# Nanobody variants against the toxin YoeB

Target, toxin YoeB from Candidatus Kaiserbacteria: MIIGYDRTFEKKYAKLSQKVREQFKKRRDLFIQDPYHPLLYNHALHEPYAGCRCISVTGDYRAIFYHVSDSIVRFINIGTHHELFGT

Starting nanobody, numbered sequentially along its chain: DVQLVESGGGLVQAGGSLGLSCAASGTIRSINNMGWYRQAPGKQREMVATSLSTGDTYYADSAKGRFTISRDNAKNTVYLQMNSLKPEDTAVYYCNYRITGMRRPGPSYWGQGTQVTVSS

A model of the two together, with the target as the first chain:
């Protein structure tokens, strides 16, 4: 599996605390091995993110991605649930 | 086809320990995730601990520091050592086997469950 990152993701990622960045790396490594592991809560999104999926990074932080192909995934955004979805 | 045979449930006093075992047989894939889930009355089934065939392990927050998952890949068997048990750990514990490394969800198999009851 090849993982790419959008410019928006990279900008937000760089502003995260070291703790959240390290947790994202752990969840990304888990995602590569078992993308449907229960800790990831991998699910499809609706409305402004239709065609994208979401995984949990922390209790509040989420990462949004889509499949470019069967072997290529692209992360497009990261943030708290409120920052991403306004709730 | 995968069959799971669970053993080890029972009644134990709070603060006690209990070991669970689950052996998988049939068409076993080398890249998989085996683990333990539990369901208490009136609750949804929840993950307790998982062990990937790579050796990596993952725990629910409620299990960290008290429970230890291990596996024997040669026997296709996963174990759950439960220490410092609490009444809130009372549940039916289910073994799970799932094929991993796929873009789409792989096939998942479940054991019949074993009751764990922790008395105060």
């Amino acid at each position: 599996m090849i993982i790419g990152y959008d410019r928006t993701f990279e900008k937000k990622y760089a502003k995260l605390s070291q703790k959240v960045r390290e947790q994202f790396k752990k969840r990304r490594d888990l995602f590569i091995q078992d993308p449907y592991h229960p800790l990831l809560y991998n699910h499809a999104l609706h409305e402004p993110y239709a065609g994208c999926r979401c995984i949990s990074v922390t209790g509040d932080y989420r990462a949004i991605f889509y499949h470019v192909s069967d072997s290529i995934v692209r992360f497009i955004n990261i943030g708290t649930h409120h920052e991403l979805f306004g709730t | 086809d995968v069959q799971l045979v669970e053993s080890g449930g029972g009644l134990v006093q709070a603060g006690g320990s209990l070991g669970l075992s689950c052996a998988a047989s049939g068409t076993i894939r080398s890249i998989n995730n085996m683990g333990w889930y539990r369901q208490a009355p009136g609750k949804q089934r929840e993950m307790v601990a998982t062990s990937l065939s790579t050796g990596d392990t993952y725990y629910a927050d409620s299990a960290k520091g008290r429970f230890t998952i291990s596996r024997d890949n040669a026997k296709n068997t996963v174990y759950l050592q439960m220490n410092s048990l609490k009444p809130e750990d009372t549940a039916v514990y289910y073994c799970n086997y799932r094929i991993t490394g796929m873009r789409r969800p792989g096939p998942s198999y479940w054991g019949q469950g074993t009751q764990v009851t922790v008395s105060s």

All structures and binding changes here are computational predictions rather than measurements.

## CDR2 and the CDR3 loop

Would the nanobody with T50->P in CDR2 be predicted to bind less well than the starting design?

Result: Yes, less well. T50 hydrogen-bonds to target H37, and the mutant has no reliable pose. Proline lacks the hydroxyl and constrains the backbone, either of which could matter. The starting design remains the parent, the best design so far.

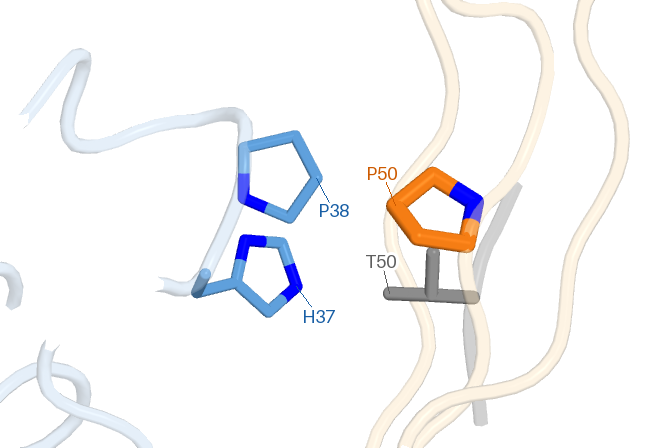
T50->P beside target H37 and P38, with the old side chain gray, the new one orange and target residues blue. Throughout, dashed lines are the polar contacts of just the one model drawn; the text follows the consensus of the predictions, so the two can differ.

How would you rate P105->R in CDR3 for predicted binding?

Result: Neutral, most likely. Arginine rests against target Y36 as proline did, and binder T50 gains contact with target H37. The added charge finds no evident partner, and the change is not kept.

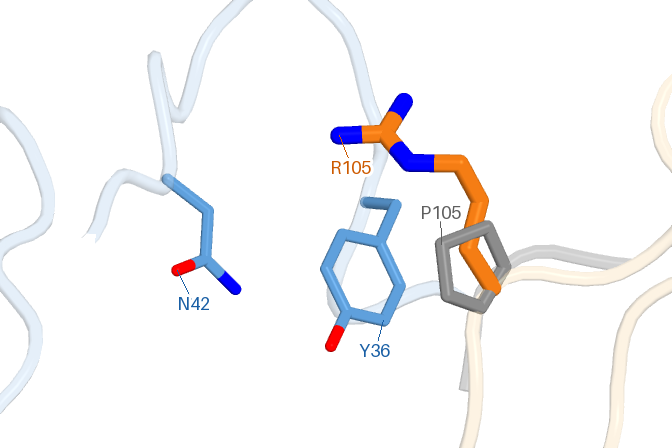
P105->R with target Y36 and N42.

Is D56->A in CDR2 expected to strengthen binding?

Result: Yes, likely. Aspartate hydrogen-bonds to target Q33, whereas alanine only grazes it, and binder T50 again gains contact with target H37. The contacts alone do not explain the improvement, but a partly buried carboxylate may cost more in lost hydration than its bond repays. This mutant becomes the parent.

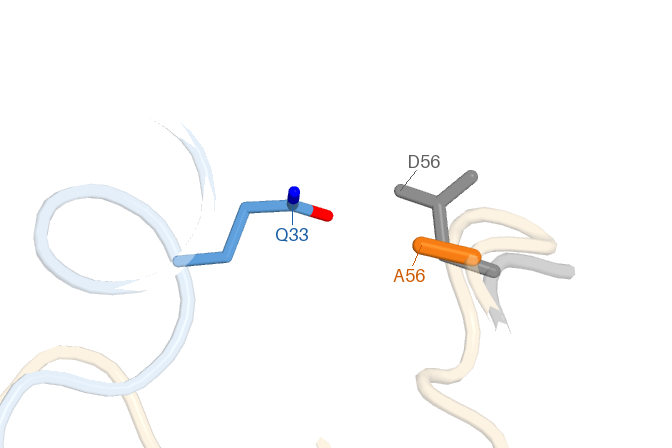
D56->A beside target Q33.

Would L52->F with Y58->F, both in CDR2, be predicted to bind less well than the parent?

Result: Yes, less well. In the parent, L52 lies against target Q33, and Y58 covers target L30, H37 and L39. The mutant cannot be placed with confidence. Either crowding at 52 or the missing hydroxyl at 58 could be responsible, and neither change is kept.

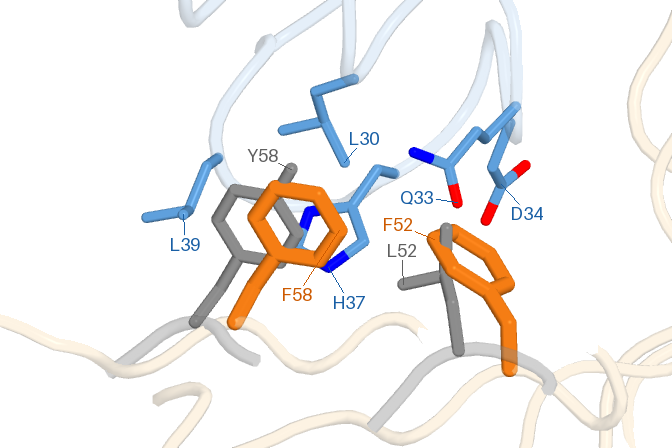
L52->F and Y58->F among target L30, Q33, D34, H37 and L39.

## The CDR3 tip and the neighbouring loops

How would you rate L52->Y in CDR2, with R103->S and R104->I in CDR3, for predicted binding?

Result: Very harmful, most likely. The parent's R103 forms a salt bridge with target D70, leans on H67 and bonds through its backbone to Y36, which binder R104 only brushes. No dependable pose emerges. Serine cannot supply the salt bridge, but the larger ring at 52 and the change at 104 may share the blame. The parent stays.

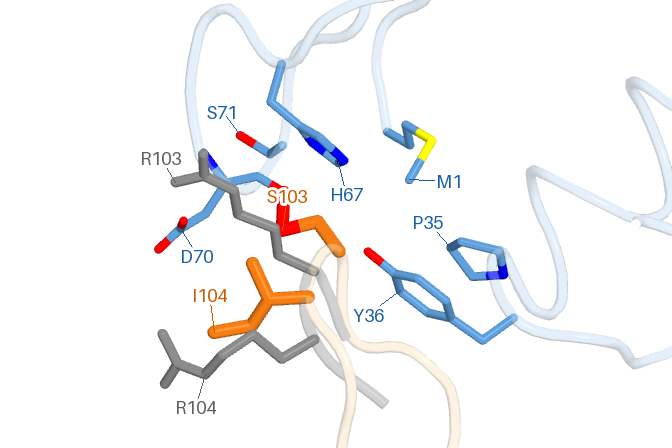
R103->S and R104->I near target Y36, H67 and D70.

Are M102->Y, R104->L and P105->T, all in CDR3, together expected to strengthen binding?

Result: No, they probably weaken it. M102 skims target P35 and Y36, R104 skims Y36, and P105 sits against Y36. The mutant's pose is uncertain, so contacts offer no explanation, though these changes around binder R103 might reshape the loop. All are dropped.

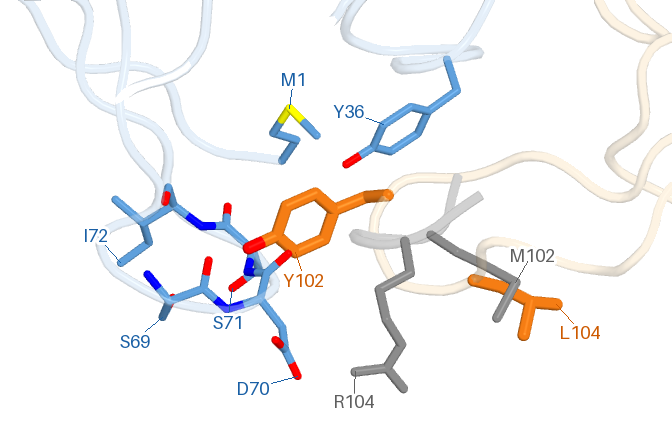
M102->Y and R104->L, laid onto the parent's pose, near target M1, Y36 and D70.

Would N33->Q in CDR1, with R103->Y and R104->G in CDR3, be predicted to bind less well than the parent?

Result: Yes, far less well, and with no trustworthy pose. Binder N33 hydrogen-bonds to target D34, and the longer glutamine may overshoot it. Tyrosine cannot form a salt bridge with target D70, and glycine may loosen the loop. These effects cannot be separated, and the parent stays.

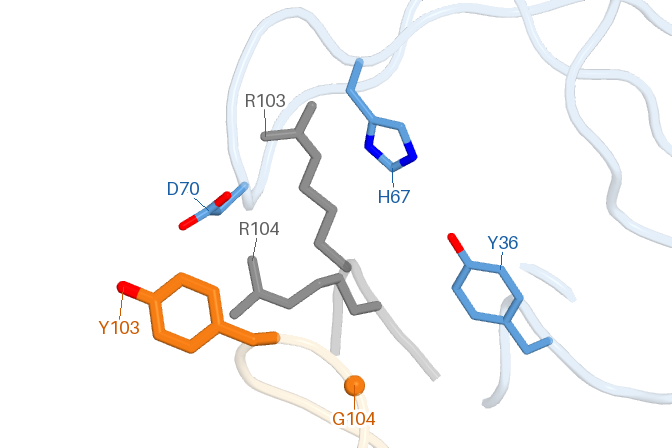
R103->Y and R104->G, laid onto the parent's pose, near target Y36, H67 and D70.

How would you rate T50->S, L52->F and Y59->T, all in CDR2, for predicted binding?

Result: Very harmful, most likely. T50 both bonds to and presses against target H37, while Y59 hardly reaches target L39. Serine keeps the hydroxyl but loses a methyl group, and phenylalanine may crowd target Q33. With no convincing pose, these remain guesses. The mutant is set aside.

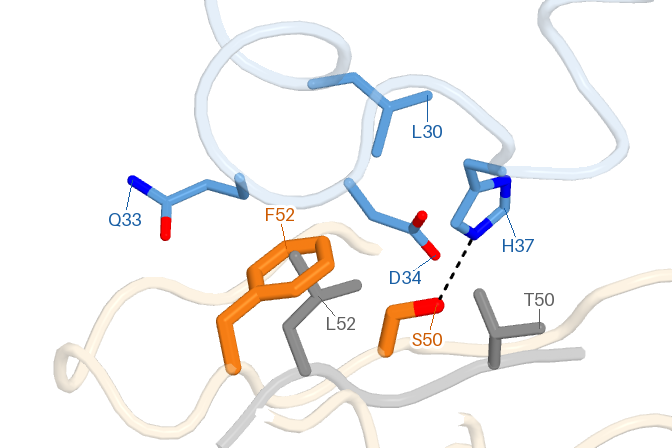
T50->S and L52->F near target L30, Q33, D34 and H37.

## Around target residues 32 to 36

Is T100->K in CDR3 expected to strengthen binding?

Result: Yes, likely. Threonine rests on target D34, while lysine hydrogen-bonds to the backbone of target I32 and lies along P35. Binder N32 and R98 gain bonds to the backbones of target Q33 and Y36, respectively. Binder M102 meets target M1, although R103 loses its packing against target D70. Lysine's reach probably helps, and this mutant becomes the parent.

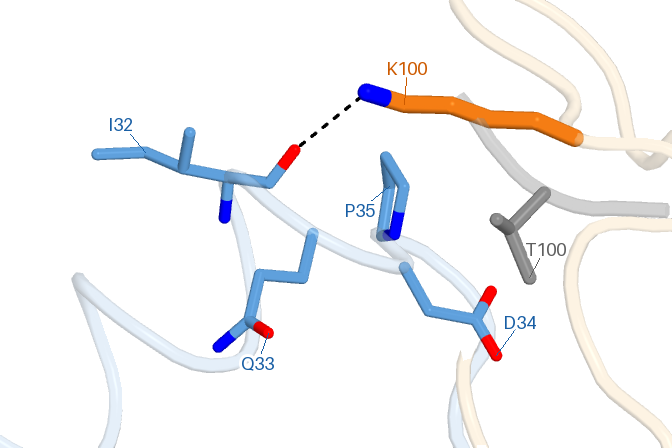
T100->K beside target I32, Q33, D34 and P35.

Would G101->P in CDR3 be predicted to bind less well than the parent?

Result: Yes, less well. Proline settles against target P35 and Y36, which glycine only grazes. However, binder K100 loses its hold on target I32 and P35, and M102 leaves target M1. A stiffer backbone may displace these neighbours, so glycine stays.

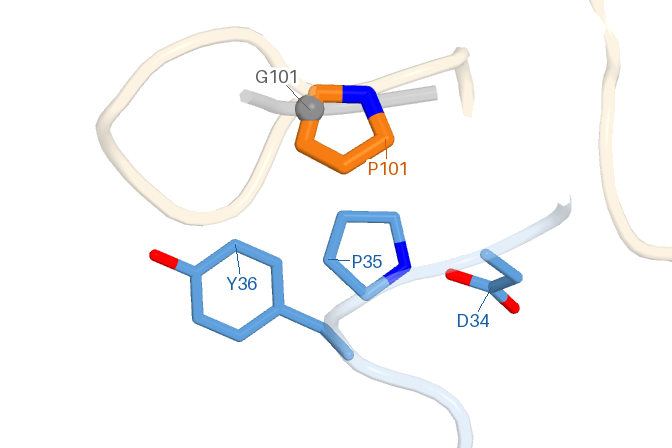
G101->P beside target D34, P35 and Y36.

How would you rate T54->Q in CDR2, with R98->Y in CDR3, for predicted binding?

Result: Very harmful, most likely. T54 hydrogen-bonds to target Q33, and R98 forms a salt bridge with target D34 while bonding to the backbone of Y36. The mutant has no reliable pose. Losing the charge is a plausible cause, but glutamine may also be too long at 54. Neither change is kept.

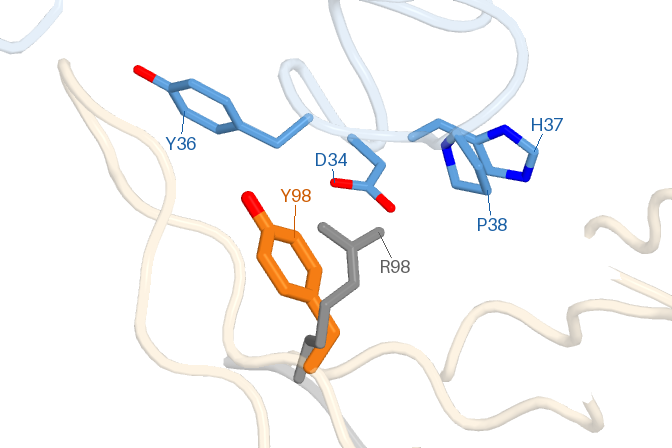
R98->Y, laid onto the parent's pose, near target D34, Y36, H37 and P38.

Are T54->S in CDR2 and R104->E in CDR3 together expected to strengthen binding?

Result: Yes, likely. Serine keeps the hydrogen bond to target Q33 with less packing. Binder positions 102 and 104 lose their backbone bonds to target Y36, and R103 leaves target S69. These losses do not explain the gain, and neither change can be credited alone. Both pass into the new parent.

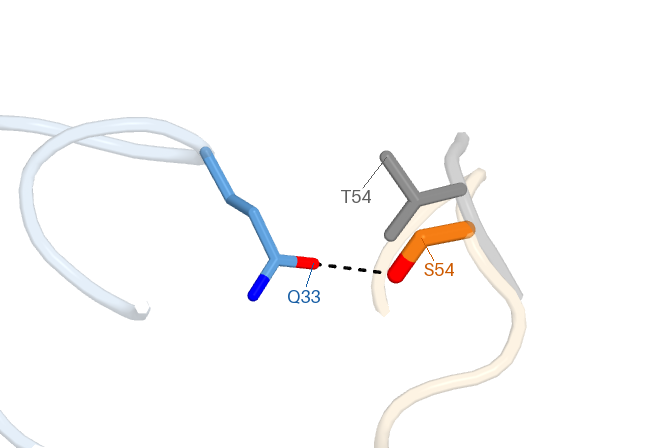
T54->S beside target Q33.

## Position 52 and the middle of CDR3

Would L52->H in CDR2 be predicted to bind less well than the parent?

Result: Yes, less well. The nanobody adopts a different pose, in which histidine hydrogen-bonds to the backbone of target G51 and contacts target Y66. Leucine's compact, nonpolar shape probably suits the original site beside target Q33 better than a ring, and it is retained.

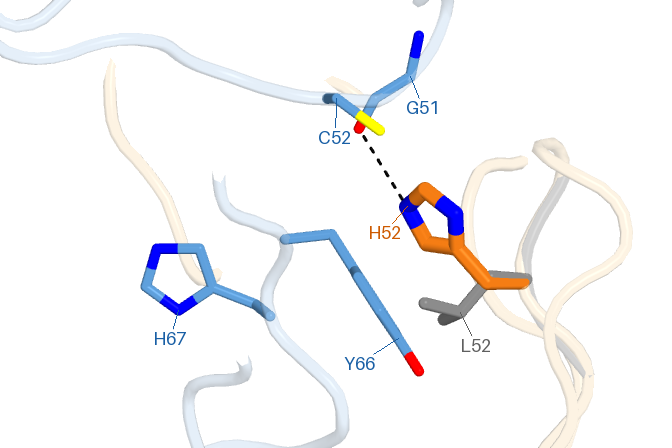
L52->H, with the parent laid onto the new pose, near target G51, C52, Y66 and H67.

How would you rate G101->R in CDR3 for predicted binding?

Result: Harmful, most likely. Arginine only brushes target P35 and Y36. Binder Y58 and K100 gain hydrogen bonds to target Q33, but N32 loses its own. Binder Y37 also leaves target P38, and R103 loses its bond to the backbone of target H67. As with proline, the loop may need glycine's backbone freedom. The parent stays.

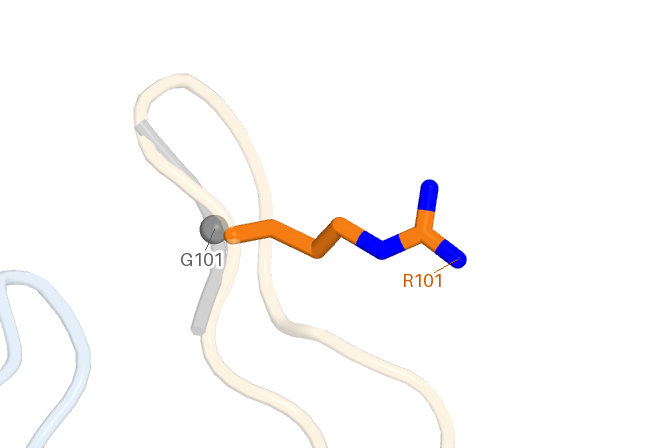
G101->R, with no target residue close enough to be drawn.

Are M102->H and R103->Y in CDR3 together expected to strengthen binding?

Result: No, they probably weaken it. Position 102 trades contact with target M1 and S71 for packing on D70 and backbone bonds to Y36 and H67. Tyrosine at 103 lies against target H67, S69 and D70, but lacks arginine's salt bridge to D70 and bond to the H67 backbone. The new contacts apparently fail to compensate, and both changes are dropped.

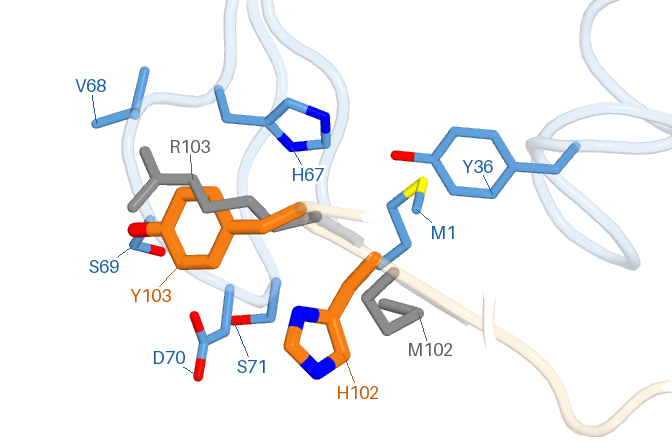
M102->H and R103->Y near target M1, Y36, H67, S69 and D70.

Would I31->K in CDR1, with K100->I and M102->I in CDR3, be predicted to bind less well than the parent?

Result: No, it is predicted to bind better. Position 31 makes no lasting target contact in either design. I100 rests on target D34, giving up lysine's bond to target I32, while I102 only skims the target around M1 and D70. Binder N32 and R103 each lose a hydrogen bond, so contacts do not explain the gain. Branched isoleucines might steady the loop, but no change is tested alone. All three are kept.

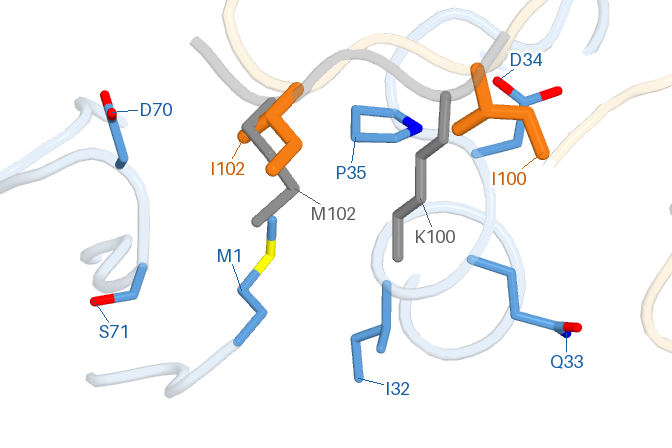
K100->I and M102->I near target M1, I32, D34, P35 and D70.

## What the target favors

The best design carries I31->K, T54->S, D56->A, T100->I, M102->I and R104->E. It is predicted to bind far better than the start, with a moderately confident interface.

Final nanobody: DVQLVESGGGLVQAGGSLGLSCAASGTIRSKNNMGWYRQAPGKQREMVATSLSSGATYYADSAKGRFTISRDNAKNTVYLQMNSLKPEDTAVYYCNYRIIGIREPGPSYWGQGTQVTVSS

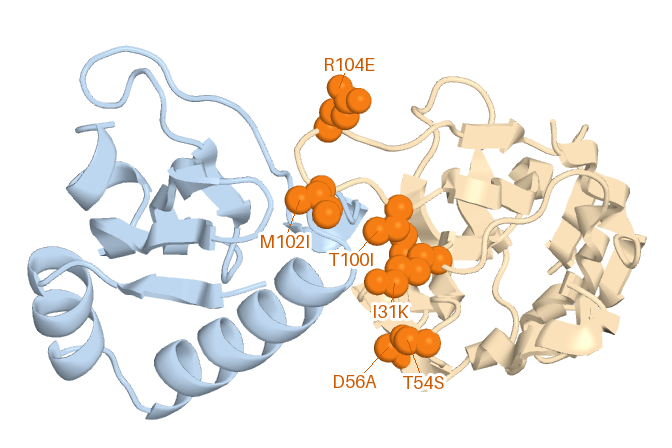
The final complex, with the target pale blue, the nanobody pale orange and side chains that differ from the start as orange spheres.

The predictions favor arginines at binder positions 98 and 103, paired with target D34 and D70. Every mutant replacing either fares worse, though always alongside other changes. Short polar side chains supply hydrogen bonds: binder N33 to target D34, T50 to H37 and S54 to Q33.

Packing comes from binder L52 on target Q33, Y58 on L30, H37 and L39, and P105 on Y36, where arginine serves about as well. Framework Y37 and M47, never varied, cover target P38, with M47 also reaching L39. At binder position 100, lysine improves on threonine, and isoleucine suits the final combination.

The predictions also favor alanine over aspartate at 56 and keeping glycine at 101. They argue against proline at 50, rings at 52, and judging a change by its new contacts alone.